# Mutating an antibody Fv against a RuvABC regulatory subunit

The target is a regulatory subunit of the bacterial RuvABC resolvasome, or possibly one domain of it. Its site spans strands, helices and loops, mixing hydrophobic and charged residues.

Target sequence: MIGRLQGILLEKQPPEILLNVQGVGYELLLPMTSFYDLPEIGQETTLFTHLVVREDAHLLFGFAQKTDRTLFRELIKTNGVWA

Starting Fv: VH: QVQLVQSGAEVKKPGSSVKVSCKASGGTFIDDAISWVRQAPGQGLEYLGYILPIIDALNYNEKFKGRVTITADKSTSTAYMELSSLRSEDTAVYYCARGKGRYTPRRTGFDVWGQGTMVTVSS VL: DVVMTQSPLSLPVTLGQPASISCRSSQSLLDDDGISYLNWFQQRPGQSPRRLIYKASNRASGVPDRFSGSGSGTDFTLKISRVEAEDVGVYYCMQTFGYVFTFGQGTKLEIK

In silico complex, binder last:
Amino acid sequence: MIGRLQGILLEKQPPEILLNVQGVGYELLLPMTSFYDLPEIGQETTLFTHLVVREDAHLLFGFAQKTDRTLFRELIKTNGVWA
Amino acid sequence: QVQLVQSGAEVKKPGSSVKVSCKASGGTFIDDAISWVRQAPGQGLEYLGYILPIIDALNYNEKFKGRVTITADKSTSTAYMELSSLRSEDTAVYYCARGKGRYTPRRTGFDVWGQGTMVTVSS
Amino acid sequence: DVVMTQSPLSLPVTLGQPASISCRSSQSLLDDDGISYLNWFQQRPGQSPRRLIYKASNRASGVPDRFSGSGSGTDFTLKISRVEAEDVGVYYCMQTFGYVFTFGQGTKLEIK
Repeated sequence: MIGRLQGILLEKQPPEILLNVQGVGYELLLPMTSFYDLPEIGQETTLFTHLVVREDAHLLFGFAQKTDRTLFRELIKTNGVWA
Repeated sequence: QVQLVQSGAEVKKPGSSVKVSCKASGGTFIDDAISWVRQAPGQGLEYLGYILPIIDALNYNEKFKGRVTITADKSTSTAYMELSSLRSEDTAVYYCARGKGRYTPRRTGFDVWGQGTMVTVSS
Repeated sequence: DVVMTQSPLSLPVTLGQPASISCRSSQSLLDDDGISYLNWFQQRPGQSPRRLIYKASNRASGVPDRFSGSGSGTDFTLKISRVEAEDVGVYYCMQTFGYVFTFGQGTKLEIK
């Protein structure tokens, strides 16, 4: 379970980023609202994360605000697809 | 079977906007990346952008710089593409396409296409 | 942007003969896992595009085995081993490696 990452922003390719956490490069998908809050490439940032592990997929979602992740988690409970 | 059904043809004046819809049926909409591609008469294909509806993640072709807005309505399983400040060169057939699963279309590609929507921009 | 260049742009072929379409990218489409993000599409007259090949060489479901894709990095080829009348149309390569996705110009396949 990965809940939070703090590292150096290496790449921005909306909606994707690459975040270097002490030598480990994490690929994350962000909503556009969180993307606007990102610093410049080379700067440190902290993202609240939600990992989806499926048989055919590992996806890491990133959110600039913890409240945005909370809302996302409530959304996926009501849809049932991600539960 | 997943199907993508698009809204009907539109005739628009220069300077106006158009909003094309793409309704998904027969599958799980929230799991799919929905991409938009256009084709001017007698011309090739041009990528506009995509949305990942689960988190409203977006990618836009920078050539359109703020003229394209892609949205999704999860309750109706419908994606939308709006093109503003229309010019005659925006006359084209506009397609939506699905990338399956919870991935960007980078990995899954464009495996299901809508029937296309003709947008004609003329005085 | 990654520029995709197709050749030839027009391809007249005799029924039953092989056809070959080239696609070249301005930069490598190869990721760290050895996957090339190159797709091939067919657009028959008056129809929406249809996916033929993904990840350079994987045939999409329902695509006849006379279609094959090959290549890696920057140079890619779509081959049709024996052209049939239903193969008439325009063929596009598309890359999904770069920031935005880009298509080749298209190759119009016609029966002589």

Residues marked heavy or light belong to the antibody, and numbering is sequential along each chain. All structures are computed, so every effect on binding is a prediction rather than a measurement. Each variant is made from, and compared with, the best design so far, called the incumbent.

## 1. Heavy Ala57 to Val

Q: Heavy Ala57 rests against target Pro15. Is a variant with Val here predicted to outperform the starting design?

A: No, it underperforms badly and is dropped. It has no reliable placement on the target, perhaps because a branched side chain crowds this part of CDR-H2.

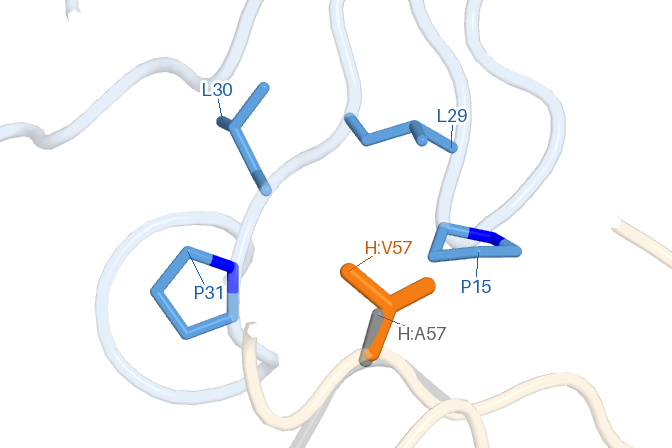
Heavy Ala57 to Val, overlaid on the earlier pose, with the old side chain gray, the new one orange, and target Pro15, Leu29, Leu30 and Pro31 blue. Each close-up shows one of several predicted models, with close polar atoms joined by dashes; the text follows the consensus of the predictions, so the two can differ.

## 2. Heavy Asn59 to Glu

Q: Heavy Asn59 hydrogen-bonds to the backbone of target Pro14. Is Glu a neutral change for predicted binding?

A: No, it is highly detrimental, and Asn stays. No dependable complex emerges. Glu is longer and cannot donate a hydrogen bond to a backbone carbonyl, which may explain the loss.

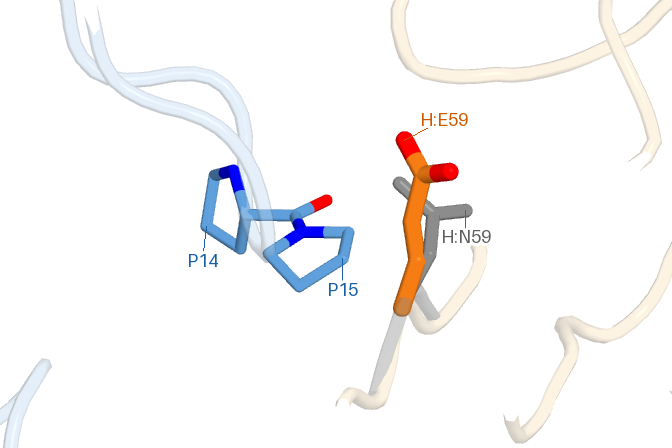
Heavy Asn59 to Glu, overlaid on the earlier pose beside target Pro14 and Pro15.

## 3. Heavy Arg102 to Gly, heavy Tyr103 to Glu, light Tyr99 to Gln

Q: In CDR-H3, heavy Arg102 lies against target Arg54, and heavy Tyr103 against target Leu59. Light Tyr99 contacts target Gln13 and Pro14. What do these mutations do to the interaction?

A: They are predicted to tighten it, making this the incumbent. Heavy Gly102 only grazes the target, heavy Glu103 meets target Ala57, and light Gln99 keeps target Gln13. Relieving repulsion between the arginines plausibly helps, though no mutation is isolated.

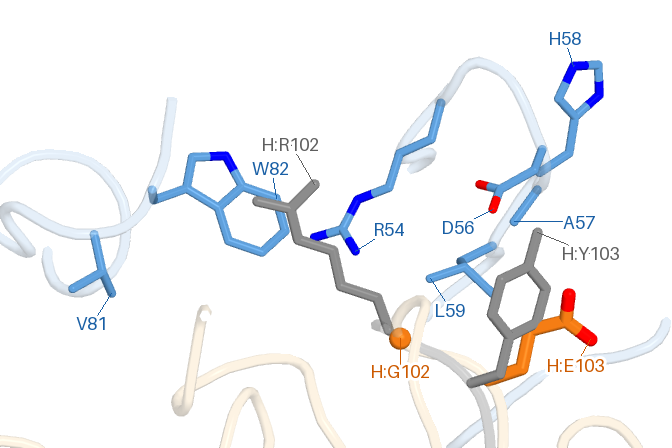
Heavy Arg102 to Gly and Tyr103 to Glu, near target Arg54, Ala57 and Leu59.

## 4. Heavy Leu58 to Pro, Asn59 to Asp and Gly101 to Gln

Q: Heavy Leu58 contacts target Met32, heavy Asn59 bonds to target Pro14, and heavy Gly101 skims target Arg54 and Leu59. Is this variant expected to outperform the incumbent?

A: No, it falls far short and is discarded. Its placement is uncertain. Asp, like Glu, lacks Asn's hydrogen-bond donor, but adding proline or replacing glycine could also distort the loops.

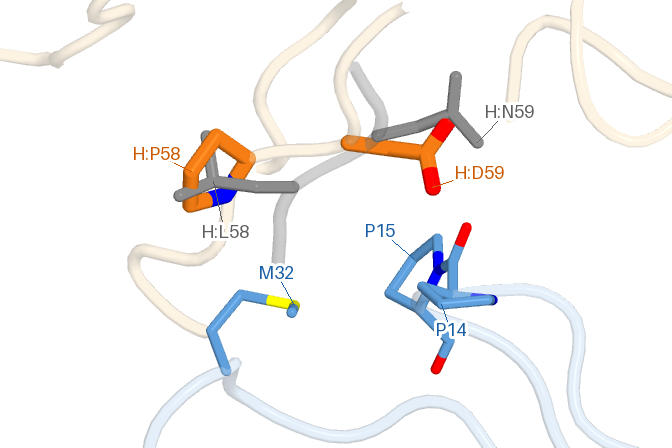
Heavy Leu58 to Pro and Asn59 to Asp, overlaid on the earlier pose with target Pro14, Pro15 and Met32.

## 5. Heavy Ile30 to Trp, Ile54 to Tyr and Ile55 to Lys

Q: Heavy Ile30 touches target Asn79 and Val81. Heavy Ile54 sits among target Phe61, Phe72, Ile76 and Trp82, and heavy Ile55 among target Leu29, Leu30, Phe61, Phe63 and Phe72. Is replacing them neutral?

A: No, predicted binding suffers greatly, so the isoleucines stay. The variant finds no convincing fit. Burying lysine in a hydrophobic patch is probably costly, and the larger rings may clash.

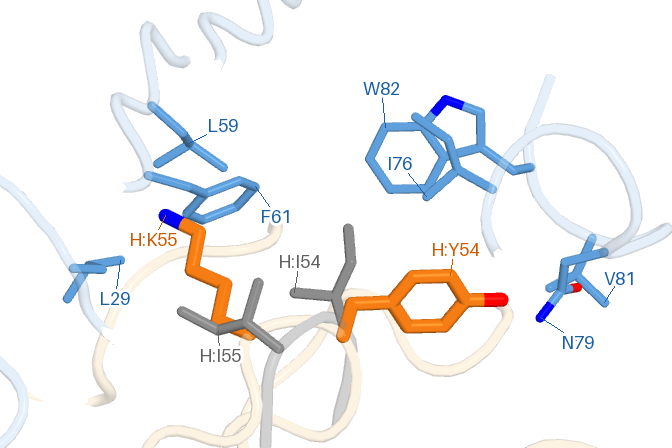
Heavy Ile55 to Lys and Ile54 to Tyr, overlaid on the earlier pose with target Leu29, Phe61, Ile76 and Trp82.

## 6. Heavy Leu58 to Ala, light Phe97 to Met, light Gln99 to Tyr

Q: Heavy Leu58 leans on target Met32. Light Gln99 contacts target Gln13, which light Phe97 only brushes. How does the interaction respond?

A: It is predicted to loosen, and the incumbent stands. Heavy Ala58 hardly reaches target Met32, light Met97 makes no lasting contact, and light Tyr99 regains target Pro14. Heavy Leu52 and Ala57 gain contacts, but heavy Asp31 loses target Trp82 and heavy Ile55 loses target Phe63. Shortening heavy 58 is one possible cause.

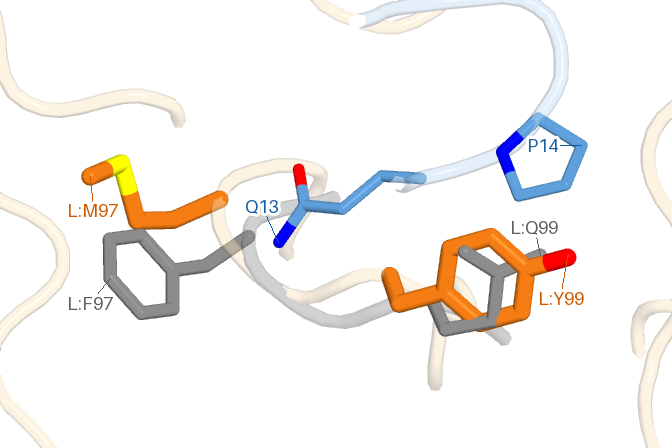
Light Gln99 to Tyr and Phe97 to Met, with target Gln13 and Pro14.

## 7. Heavy Asp31 to Gln, heavy Leu58 to Ile, light Val100 to Thr

Q: Heavy Asp31 touches target Trp82 and forms a salt bridge with target Arg54. Heavy Leu58 contacts target Met32, while light Val100 has no consistent target partner. Does this variant beat the incumbent in predicted binding?

A: Yes, and all three mutations carry forward. Heavy Gln31 lies against target Val81 and Trp82, heavy Ile58 keeps target Met32, and light Thr100 stays off the interface. Heavy Asp56 gains a backbone-to-backbone hydrogen bond with target Met32. These gains may outweigh losing the salt bridge to target Arg54, another between heavy Arg107 and target Glu27, and heavy Glu103's contact with target Ala57.

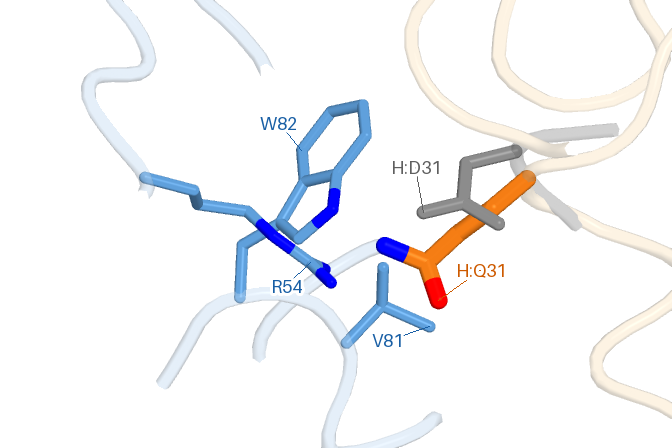
Heavy Asp31 to Gln, with target Arg54, Val81 and Trp82.

## 8. Heavy Ile54 to Val

Q: Heavy Ile54 now contacts target Phe61, Phe72, Ile76, Val81 and Trp82. Is trimming it to Val neutral?

A: No, it benefits modelled binding and is kept. Heavy Val54 nestles against target Phe72 and Trp82. Reduced contact does not itself explain the gain, although a smaller side chain may let the loop settle more easily.

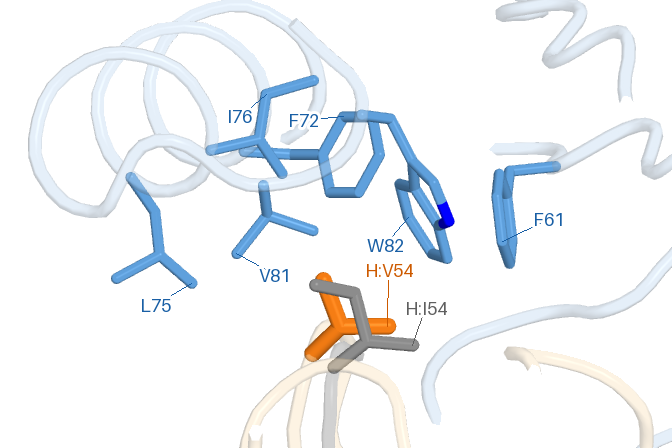
Heavy Ile54 to Val, among target Phe61, Phe72, Ile76 and Trp82.

## 9. Heavy Ile58 to Ala

Q: Heavy Ile58 rests on target Met32. What does Ala do to the interaction?

A: It loosens the computed interaction, so Ile stays. Heavy Ala58 merely brushes target Pro14, Pro15 and Met32, and heavy Asp56 loses its backbone bond to target Met32. The larger side chain probably helps hold this stretch in place.

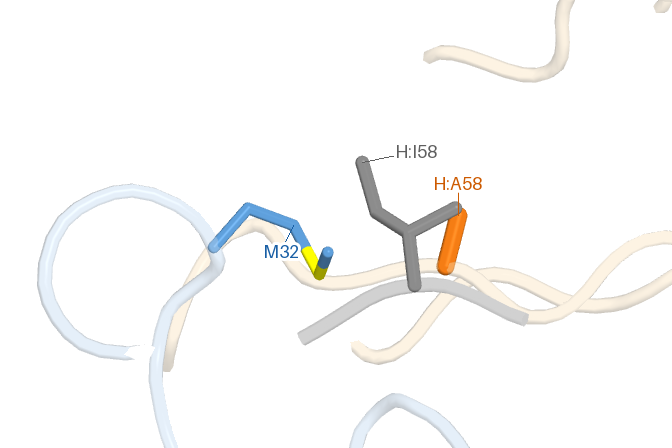
Heavy Ile58 to Ala, beside target Met32.

## 10. Heavy Ile55 to Tyr, Ile58 to Tyr and Arg106 to Thr

Q: Heavy Ile55 occupies the patch around target Phe61, Phe63 and Phe72, heavy Ile58 contacts target Met32, and heavy Arg106 forms a salt bridge with target Glu16. Is this variant predicted to outperform the incumbent?

A: No, it does far worse and is set aside. With no trustworthy placement, the cause is unclear. The tyrosines may be too bulky, and Thr cannot supply the salt bridge.

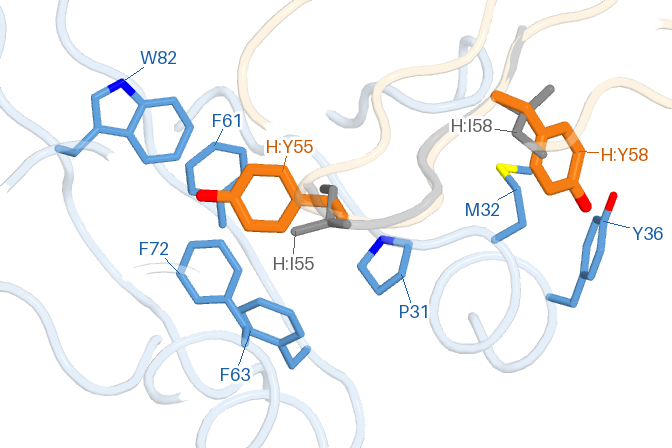
Heavy Ile55 to Tyr and Ile58 to Tyr, overlaid on the earlier pose with target Met32, Phe61, Phe63 and Phe72.

## 11. Heavy Ile55 to Asn and Gly101 to Ala

Q: Heavy Ile55 sits in the same hydrophobic patch, and heavy Gly101 now makes a backbone hydrogen bond to target Arg54. Is this pair of mutations neutral?

A: No, it is predicted to be very detrimental and is not kept. The binding orientation is unresolved. Polar Asn likely suits the patch poorly, while Ala may restrict a turn that glycine permits.

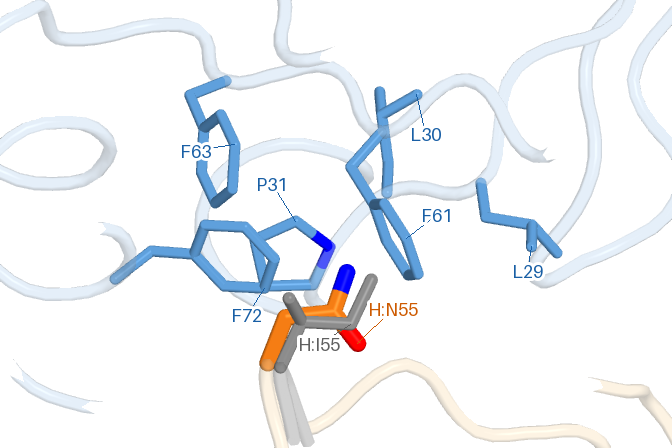
Heavy Ile55 to Asn, with target Leu29, Phe61, Phe63 and Phe72.

## 12. Heavy Leu52 to Glu and Gly102 to Lys

Q: Heavy Leu52 grazes target Leu29, and heavy Gly102 skims target Leu59 and Trp82. What do these charges do to the interaction?

A: They are expected to loosen it greatly, and the incumbent remains. No reliable complex appears. Glu puts charge beside a hydrophobic residue and Lys may restore repulsion with target Arg54, so either could be responsible.

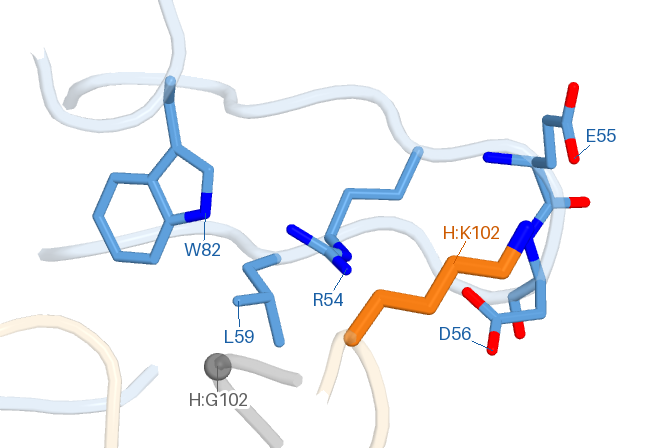
Heavy Gly102 to Lys, overlaid on the earlier pose with target Arg54, Leu59 and Trp82.

## 13. Heavy Ile30 to Leu and Ala57 to Gly

Q: Heavy Ile30 contacts target Asn79 and Val81, and heavy Ala57 contacts target Pro15. Does this variant outperform the incumbent in modelled binding?

A: Yes, and it takes over. Heavy Leu30 adds target Leu75 to its contacts, heavy Gly57 lightly touches target Pro15 and Leu30 through Met32, and heavy Leu52 closes onto target Leu29. Better reach toward the helix or a closer approach by CDR-H2 could explain the gain.

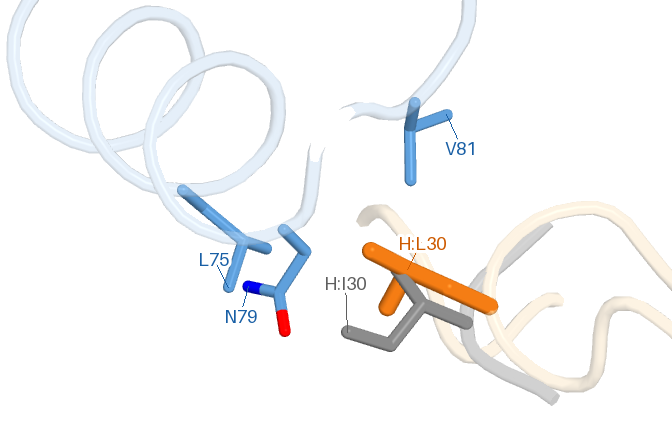
Heavy Ile30 to Leu, with target Leu75, Asn79 and Val81.

## 14. Heavy Ile58 to Ala and Glu103 to Phe

Q: Heavy Ile58 contacts target Met32, and heavy Glu103 again touches target Ala57. Is this combination neutral?

A: No, predicted binding is far worse, and neither mutation is kept. Heavy Ala58 scarcely reaches target Met32, while heavy Phe103 spreads across target Val52, Arg54, Leu59, Phe61 and Val81. Because heavy Ala58 alone cost less in an earlier background, Phe may add to the harm, although its contacts do not show why.

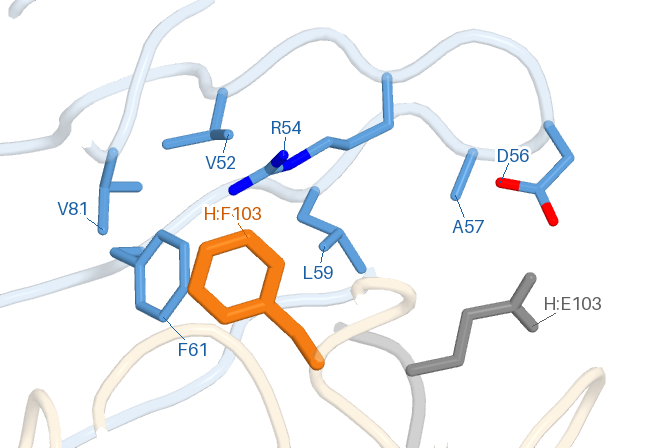
Heavy Glu103 to Phe, with target Val52, Arg54, Leu59, Phe61 and Val81.

## 15. Light Gln99 to Met

Q: Light Gln99 now only brushes target Gln13 and Pro14. What does Met do to the interaction?

A: Nothing notable: the predicted interaction holds, and the incumbent stays. Light Met99 rests against target Gln13, a contact that apparently adds little.

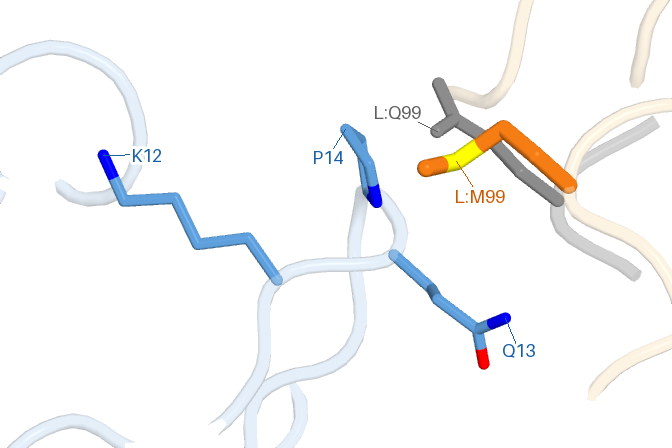
Light Gln99 to Met, with target Lys12, Gln13 and Pro14.

## The resulting design

Variant 13 is the overall best, with a confidently modelled interface and far better predicted binding than the start. It carries heavy Leu30, Gln31, Val54, Gly57, Ile58, Gly102 and Glu103, plus light Gln99 and Thr100.

Final Fv: VH: QVQLVQSGAEVKKPGSSVKVSCKASGGTFLQDAISWVRQAPGQGLEYLGYILPVIDGINYNEKFKGRVTITADKSTSTAYMELSSLRSEDTAVYYCARGKGGETPRRTGFDVWGQGTMVTVSS VL: DVVMTQSPLSLPVTLGQPASISCRSSQSLLDDDGISYLNWFQQRPGQSPRRLIYKASNRASGVPDRFSGSGSGTDFTLKISRVEAEDVGVYYCMQTFGQTFTFGQGTKLEIK

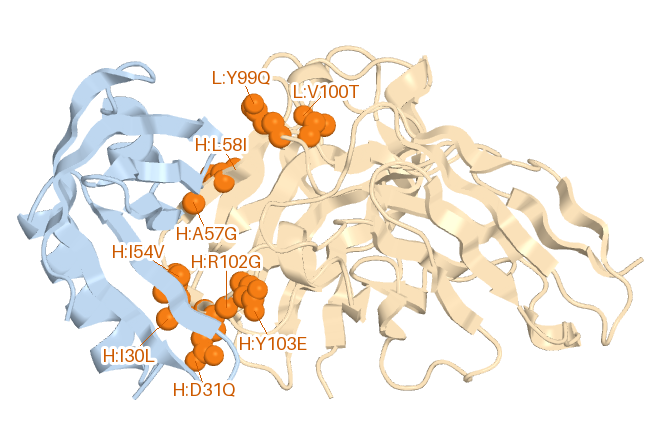
The final complex, with the target pale blue, the binder pale orange and the side chains changed from the start as orange spheres.

The predictions favor an interface centered on aliphatic side chains in CDR-H2: heavy Val54 and Ile55 against the target's aromatic patch, and heavy Ile58 against target Met32, beside the backbone bond from heavy Asp56. They also favor a tiny residue at heavy 57 and Asn's hydrogen-bond donor at heavy 59.

Around this core, the evidence comes from combined mutations. It favors heavy Leu30 and Gln31 near target Val81, glycines at heavy 101 and 102 near target Arg54, and heavy Arg106 paired with target Glu16. The light chain appears to contribute little directly.

The predictions argue against Val at heavy 57, Ala at heavy 58 and acids at heavy 59. Less directly, they discourage polar, charged or bulky replacements at heavy 55, positive charge at heavy 102 and Phe at heavy 103.